# Design review: a minibinder for the copper-sensing repressor CsoR

The surface this binder covers on the bacterial copper-sensing transcriptional repressor CsoR is almost entirely helical. It runs from a stretch rich in charged side chains to a C-terminal region where leucines, isoleucines and valines lie among polar residues.

Target sequence: MQAEEHDILKRLNYIEGHIAGIRKMVKEDKYCVDILRQTYAVRKAIEKLEIAILSEHLQLCVVEGIKEGREEAVINELLQLYNIAGNK

The 89-residue minibinder lays three helices against this surface.

Starting sequence: GLKAKAAELRAEVAKLKAAEPTDGFSKLYIMYSEIFLELPETGDTEELQRRFKAATREVEEELDREAQEEAEEQAQDIAKKTGVPPHNN

A model of the two together, with the target as the first chain:
Amino acid sequence: MQAEEHDILKRLNYIEGHIAGIRKMVKEDKYCVDILRQTYAVRKAIEKLEIAILSEHLQLCVVEGIKEGREEAVINELLQLYNIAGNK
Amino acid sequence: GLKAKAAELRAEVAKLKAAEPTDGFSKLYIMYSEIFLELPETGDTEELQRRFKAATREVEEELDREAQEEAEEQAQDIAKKTGVPPHNN
């Protein structure tokens, strides 16, 4: 996988820091609606992380597959990902 | 064979589209699969990458719009209950 690891790790670092902030809010007995707003923001950041991972992986897989005439392998990769896409 | 596998992918993508998913991952998966299935074998990987990047940006922008709309709805709901606009740090 030749994905841009710096970008994925940067997104993970953001999520980790955000979760630590939520933990601190809970320890400080912050208003529950404010905590829930922050957990919602983390869920959205995870969605963007998923998009980044999919985008990096498939761009590499498809580009290499086309250049090497390996279209069946690309289709198999897409079929493996179907179960993830359909199970929200 | 290749044609049978392509037909299988088309069928799975059609099923997923019919479910009208709202999450960004499913939307992007559908767009990437359709771009791959519709693009003739030209050897022009730059065009393929351009279309993939455009699809990614479209989904990301949609997610940002949805997040903004939901944040505004939450702020409005809190204001109704308290009479004070939310202050989130």

All structures and binding outcomes here come from computation, not measurement. Each trial mutates the template, meaning the best binder so far, which is initially the starting sequence.

## Trial 1: p.Leu16Tyr and p.Leu63Tyr

In binder helix 1, Leu16 rests against target Tyr82 and Ala85, while Leu63 in helix 3 meets target Glu47 and Ile51. Introduced into the template, the two tyrosines produce a predicted loss in binding.

Tyr16 contacts target Tyr82 and Gly86, and Tyr63 lies along target Lys44, Glu47 and Lys48, hydrogen bonding to the glutamate. Binder Glu12 loses its hydrogen bond to target Tyr82. One or both rings may be too bulky, but their effects cannot be separated. Neither is kept.

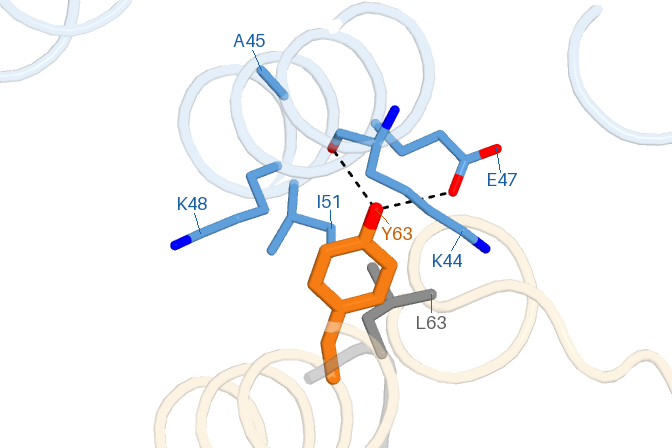
The p.Leu63Tyr site, with the old side chain in gray, the new one in orange and target residues, including Lys44, Glu47, Lys48 and Ile51, in blue. In every panel, a dashed line is a polar contact in that particular model; the description keeps to bonds found in a majority of the models.

## Trial 2: p.Leu28Lys

Binder Leu28, in helix 2, sits against target Ile51 and Leu54. With p.Leu28Lys, the modelled association with the target seems to deteriorate.

The complex cannot be placed reliably, so the lysine's contacts are unknown. Burying a charge against two hydrophobic side chains is probably costly, and the template keeps leucine.

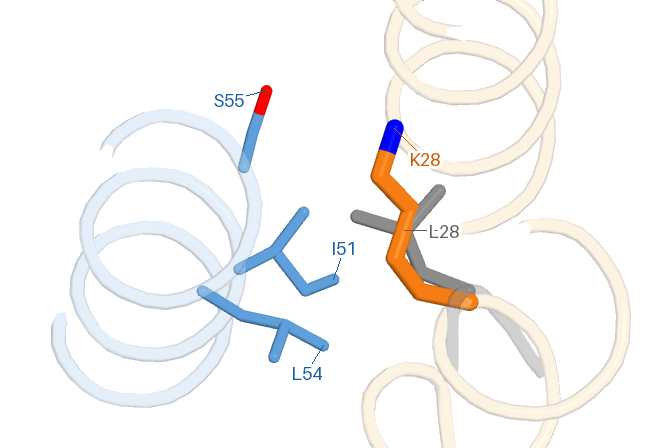
The p.Leu28Lys site with target Ile51, Leu54 and Ser55.

## Trial 3: p.Glu70Val

Binder Glu70, in helix 3, touches target Tyr40 and hydrogen bonds to it. Given p.Glu70Val, binding is expected to be essentially unaltered.

Valine keeps the contact without the hydrogen bond, suggesting that this bond adds little. The template is unchanged.

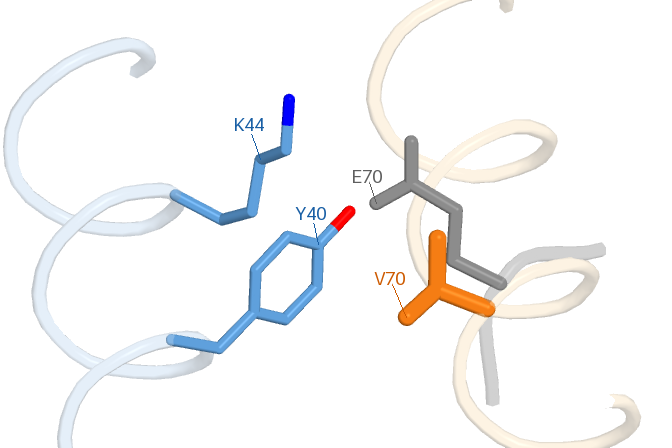
The p.Glu70Val site with target Tyr40 and Lys44.

## Trial 4: p.Lys5Leu

In helix 1, binder Lys5 lies against target Glu72 and Ile75 and hydrogen bonds to target Asn76. Placed in the template, leucine produces no net change in predicted binding.

It retains the first two contacts and gives up the bond, so the lysine's hydrocarbon stem may matter more than its amine. The mutation is not kept.

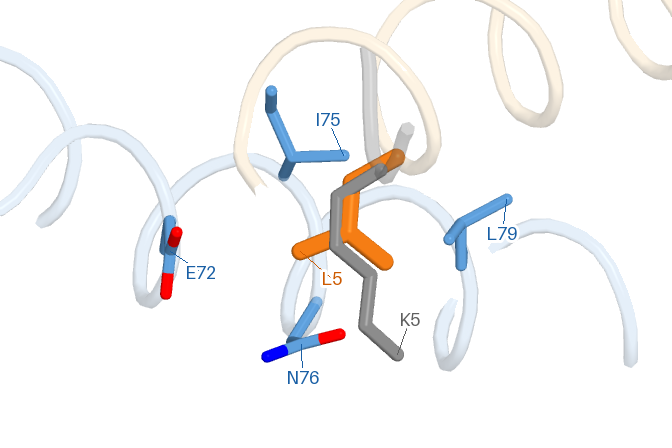
The p.Lys5Leu site with target Glu72, Ile75 and Asn76.

## Trial 5: p.Gly24Trp and p.Tyr32Trp

Both positions lie in binder helix 2. Gly24 grazes target Ile51, while Tyr32 contacts target Ser55, Leu58 and Gln59, hydrogen bonding to the two polar residues. With both tryptophans, the computed association seems to weaken.

Trp24 reaches target Glu50 and Ile51. Trp32 meets target Leu54, Ser55 and Leu58 but makes neither hydrogen bond, and binder Leu28 parts from target Leu54. Lost bonds or crowding by either ring could be responsible, and the pair is dropped.

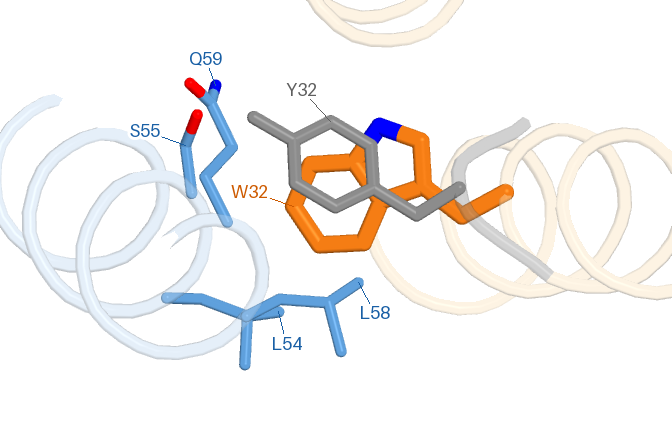
The p.Tyr32Trp site with target Leu54, Ser55, Leu58 and Gln59.

## Trial 6: p.Leu48Phe and p.Lys53Gly

In helix 3, binder Leu48 contacts target Val62 and Ile66, and binder Lys53 brushes target Gln59. Given these mutations, the model would expect much the same binding.

Phe48 keeps the leucine's partners, Gly53 has no consistent contact, and binder Phe36 loses target Ile66. The larger ring may simply redistribute the packing. Neither mutation is retained.

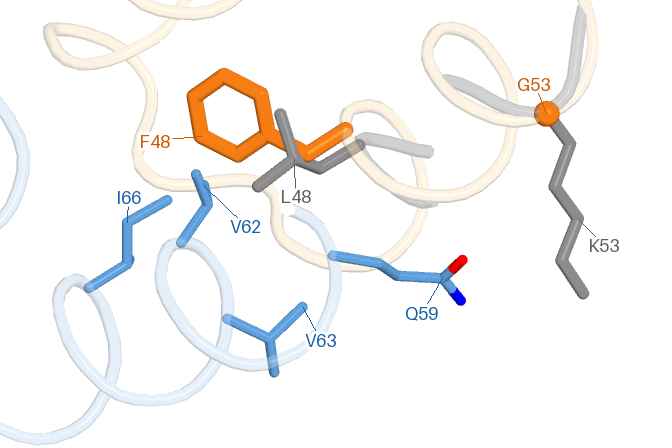
The p.Leu48Phe and p.Lys53Gly sites with target Gln59, Val62 and Ile66.

## Trial 7: p.Glu12Gln

Binder Glu12, in helix 1, leans on target Tyr82 and hydrogen bonds to it. Introduced into the template, glutamine leaves predicted binding about level.

It touches target Leu79 and Tyr82 without the bond, so neither charge nor bond appears essential here. The template stands.

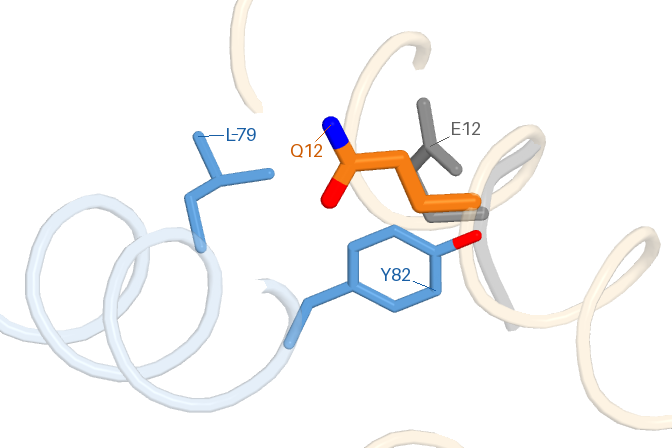
The p.Glu12Gln site with target Leu79 and Tyr82.

## Trial 8: p.Glu41Gly

Binder Glu41, in helix 2, touches target Glu71, bringing like charges together. With p.Glu41Gly, the modelled association seems to hold.

Glycine removes the charge and most of the contact. Either the repulsion is mild or its relief is offset, perhaps by glycine's poor fit to a helix. Glutamate stays.

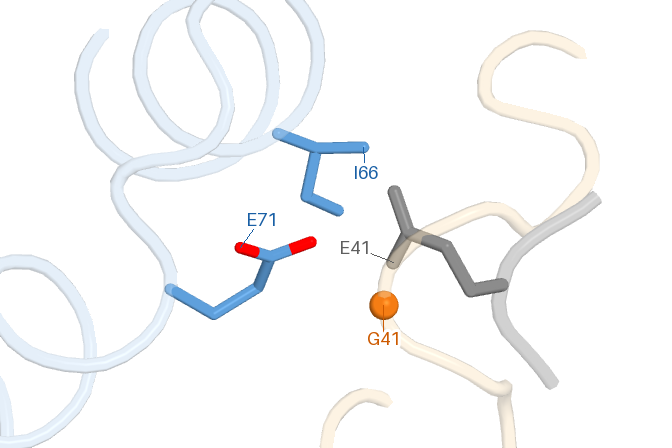
The p.Glu41Gly site with target Ile66 and Glu71.

## Trial 9: p.Gly24Gln

Binder Gly24 has only marginal contact with target Ile51. Given p.Gly24Gln, expected binding is about the same.

Glutamine also just skims that isoleucine, apparently adding no useful packing, and is not adopted.

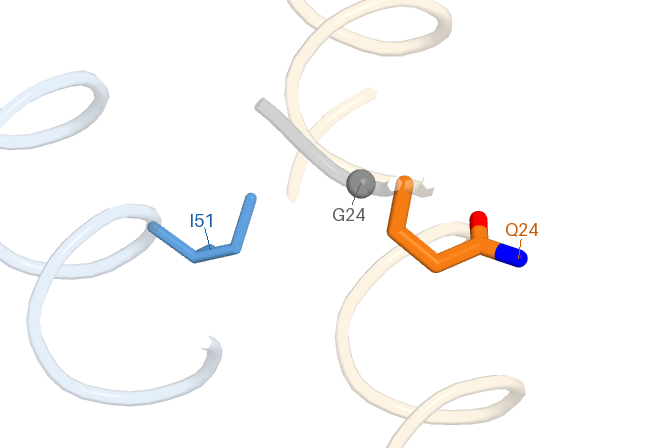
The p.Gly24Gln site with target Ile51.

## Trial 10: p.Phe52Ser

From helix 3, binder Phe52 presses against target Gln59 and Val62. Substituted into the template, serine produces a loss in predicted binding.

It scarcely reaches the glutamine and loses the valine altogether. A small polar side chain probably leaves this patch poorly covered, despite new contacts elsewhere. Phenylalanine stays.

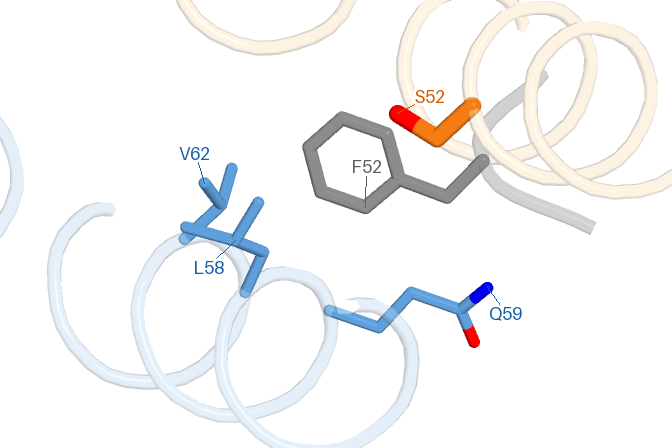
The p.Phe52Ser site with target Leu58, Gln59 and Val62.

## Trial 11: p.Lys15Ile and p.Asn88Ser

Binder Lys15, in helix 1, grazes target Tyr82, while Asn88 in the binder's tail has no lasting target contact. With both mutations, the computed association seems steady.

Ile15 and Ser88 remain just as peripheral, which likely explains the result. Neither is carried forward.

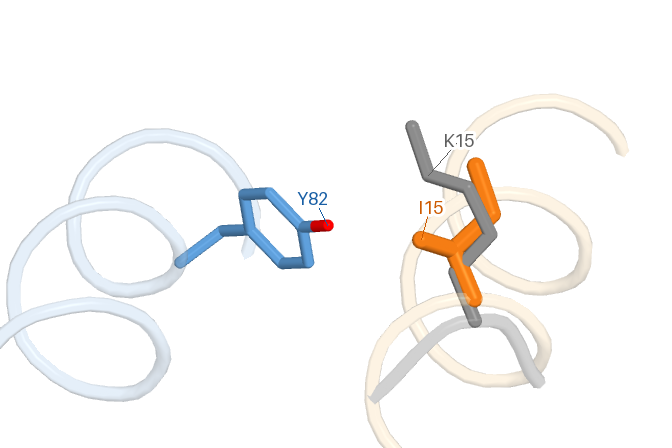
The p.Lys15Ile site with target Tyr82.

## Trial 12: p.Glu41Ile and p.Pro86Leu

Binder Glu41 abuts target Glu71, whereas Pro86 in the binder's tail has no regular partner. Given this pair, the model would expect roughly unaltered binding.

Ile41 preserves the contact without the charge, and Leu86 stays disengaged. Together with the glycine variant, this suggests that the repulsion costs little. The template is unchanged.

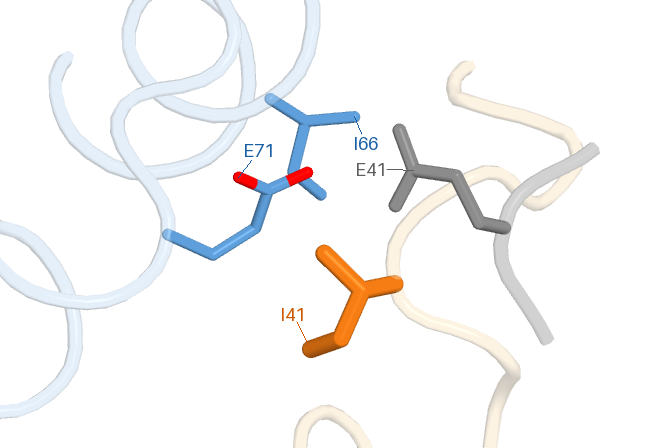
The p.Glu41Ile site with target Ile66 and Glu71.

## Trial 13: p.Glu70Arg

This mutation reverses the charge of binder Glu70, the hydrogen-bond partner of target Tyr40. Introduced into the template, it produces no net change in computed binding.

Like valine, arginine touches the ring without bonding to it, so the position appears tolerant of charge and shape. Glutamate remains.

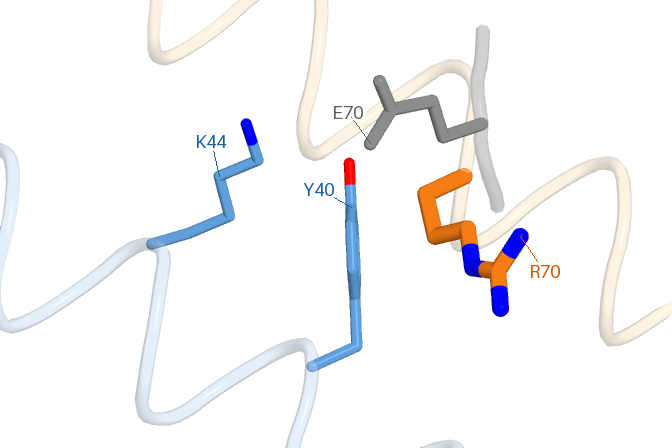
The p.Glu70Arg site with target Tyr40 and Lys44.

## Trial 14: p.Lys5Val and p.Gln74Asp

Binder Lys5 contacts target Glu72 and Ile75 and bonds to target Asn76, while Gln74 in binder helix 3 brushes target Arg37. With these mutations, the predicted association seems to hold.

Val5 keeps the packing and loses the bond, as leucine does. Asp74 forms no salt bridge with the arginine, perhaps because it is too short. Neither is kept.

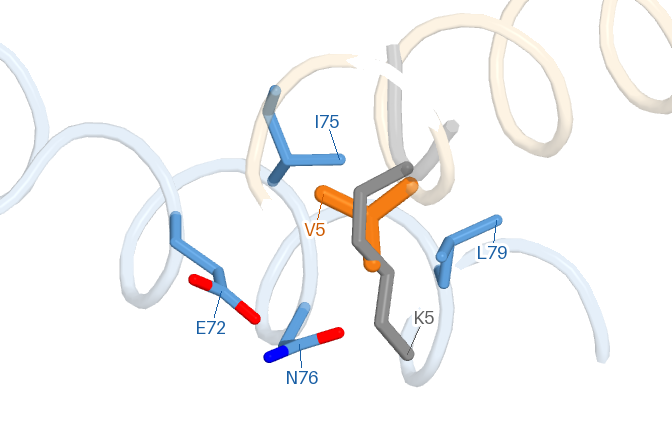
The p.Lys5Val site with target Glu72, Ile75 and Asn76.

## Trial 15: p.Pro40Met and p.Lys81Arg

Neither Pro40 in binder helix 2 nor Lys81 in binder helix 3 consistently touches the target. Given both mutations, the model would expect improved binding.

Met40 reaches target Ile75, and Arg81 lies against target Tyr31 while forming a salt bridge with target Asp34. Binder Glu70 also gains a salt bridge, to target Arg37. Methionine plausibly adds hydrophobic contact and relieves a helix strained by proline, while arginine's broad guanidinium group suits an acid beside an aromatic ring. Neither can be credited alone, and both enter the template.

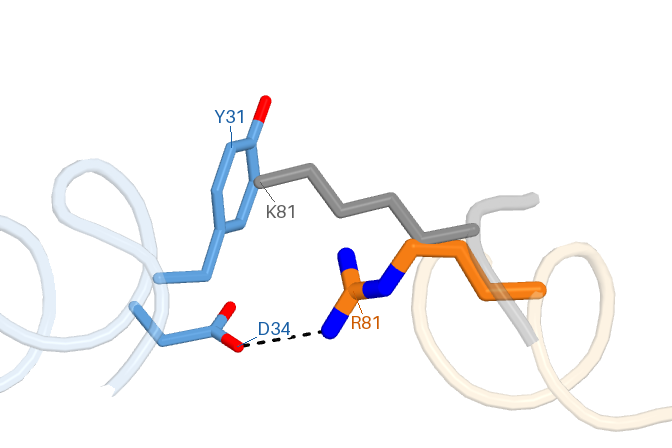
The p.Lys81Arg site with target Tyr31 and Asp34, the old binder overlaid on the new pose.

## Trial 16: p.Tyr29Leu

In helix 2, binder Tyr29 sits among target Leu78, Leu81, Tyr82 and Ala85 and hydrogen bonds to the backbone of target Leu78. Introduced into the template, leucine produces a predicted gain in binding.

Leu29 touches only target Leu81 and Tyr82, but binder Leu9 now reaches target Tyr82 and binder Phe25 reaches target Leu81. A smaller, wholly nonpolar side chain may let its neighbors close around this hydrophobic patch, outweighing the lost bond. The mutation is carried forward.

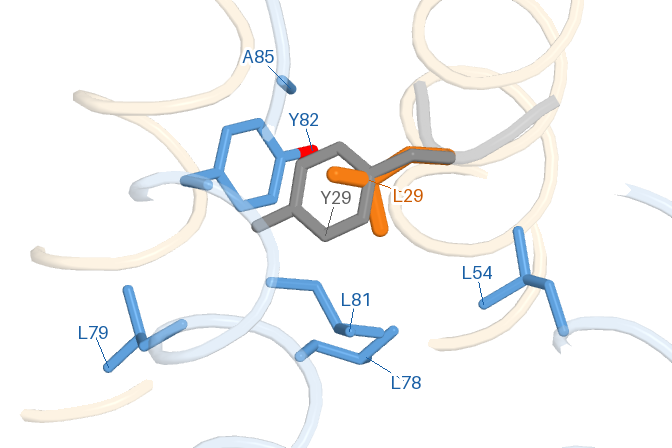
The p.Tyr29Leu site with target Leu78, Leu81, Tyr82 and Ala85.

## Trial 17: p.Lys53Asn

Binder Lys53 makes glancing contact with target Gln59. With p.Lys53Asn, the modelled association seems to stay level.

Asparagine hydrogen bonds to the glutamine, but may merely replace bonds to water. It is not retained.

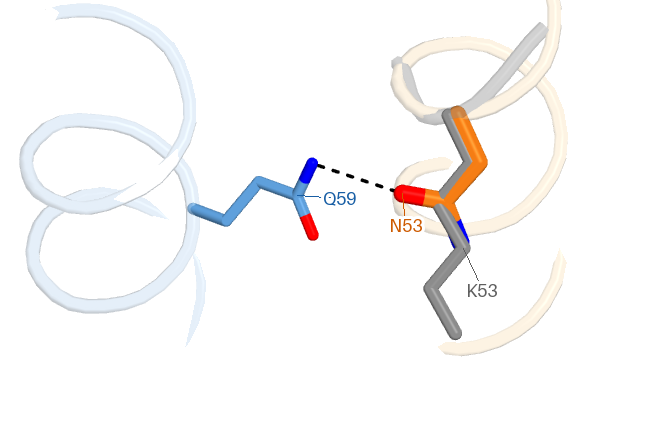
The p.Lys53Asn site with target Gln59.

## Trial 18: p.Leu63Val

In the current template, binder Leu63 contacts target Glu47, Lys48 and Ile51. Given p.Leu63Val, binding is expected to improve.

The valine settles against target Lys44, Glu47 and Lys48, and binder Ala67 also meets target Lys44. Tyrosine reaches the same residues in trial 1, and the alanine contact also appears in variants with no predicted gain, so contacts alone do not explain the result. A compact side chain may seat helix 3 more comfortably against the stems of these charged residues. Valine joins the template.

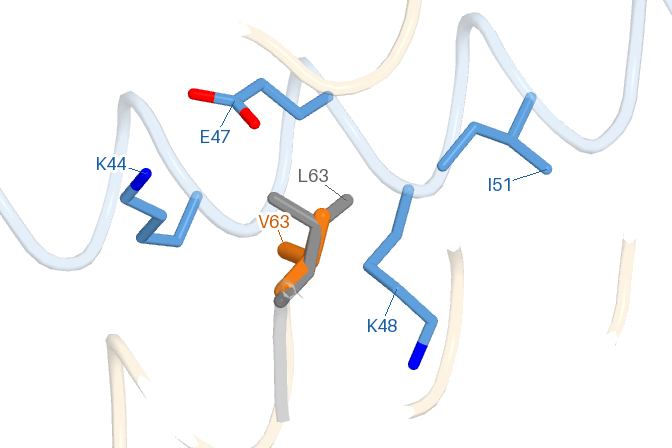
The p.Leu63Val site with target Lys44, Glu47, Lys48 and Ile51.

## The design with p.Tyr29Leu, p.Pro40Met, p.Leu63Val and p.Lys81Arg

The best design of the series carries these four mutations, and its predicted binding is far better than that of the starting sequence. Its interface is modelled with confidence.

Final sequence: GLKAKAAELRAEVAKLKAAEPTDGFSKLLIMYSEIFLELMETGDTEELQRRFKAATREVEEEVDREAQEEAEEQAQDIAKRTGVPPHNN

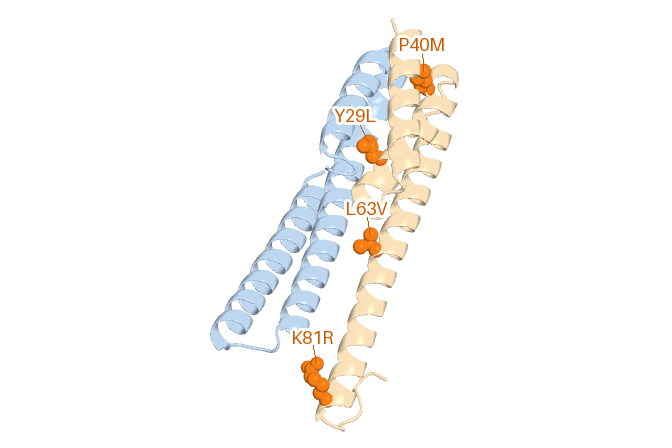
The whole final complex, with the target in pale blue, the binder in pale orange and side chains that differ from the start as orange spheres.

## What CsoR wants from a binder

The predictions favor a hydrophobic center, with binder Leu28 against target Ile51 and Leu54, a large nonpolar residue such as Phe52 over target Val62, and leucine in preference to tyrosine at position 29, beside target Leu81 and Tyr82. Binder Phe25 and Phe36 also make broad contact, and binder Tyr32 hydrogen bonds to target Ser55, though none is tested alone.

Along the charged stretch, the predictions favor a compact valine at binder position 63. They also favor binder Arg81, bridging to target Asp34, jointly with binder Met40 against target Ile75. Binder positions 5, 12, 41, 53 and 70 appear tolerant, and gaining or losing a peripheral hydrogen bond changes little.

The predictions argue against lysine at binder position 28, serine at 52, and the paired enlargements to tyrosine at 16 and 63 or tryptophan at 24 and 32. On this surface they favor close fit over added bulk.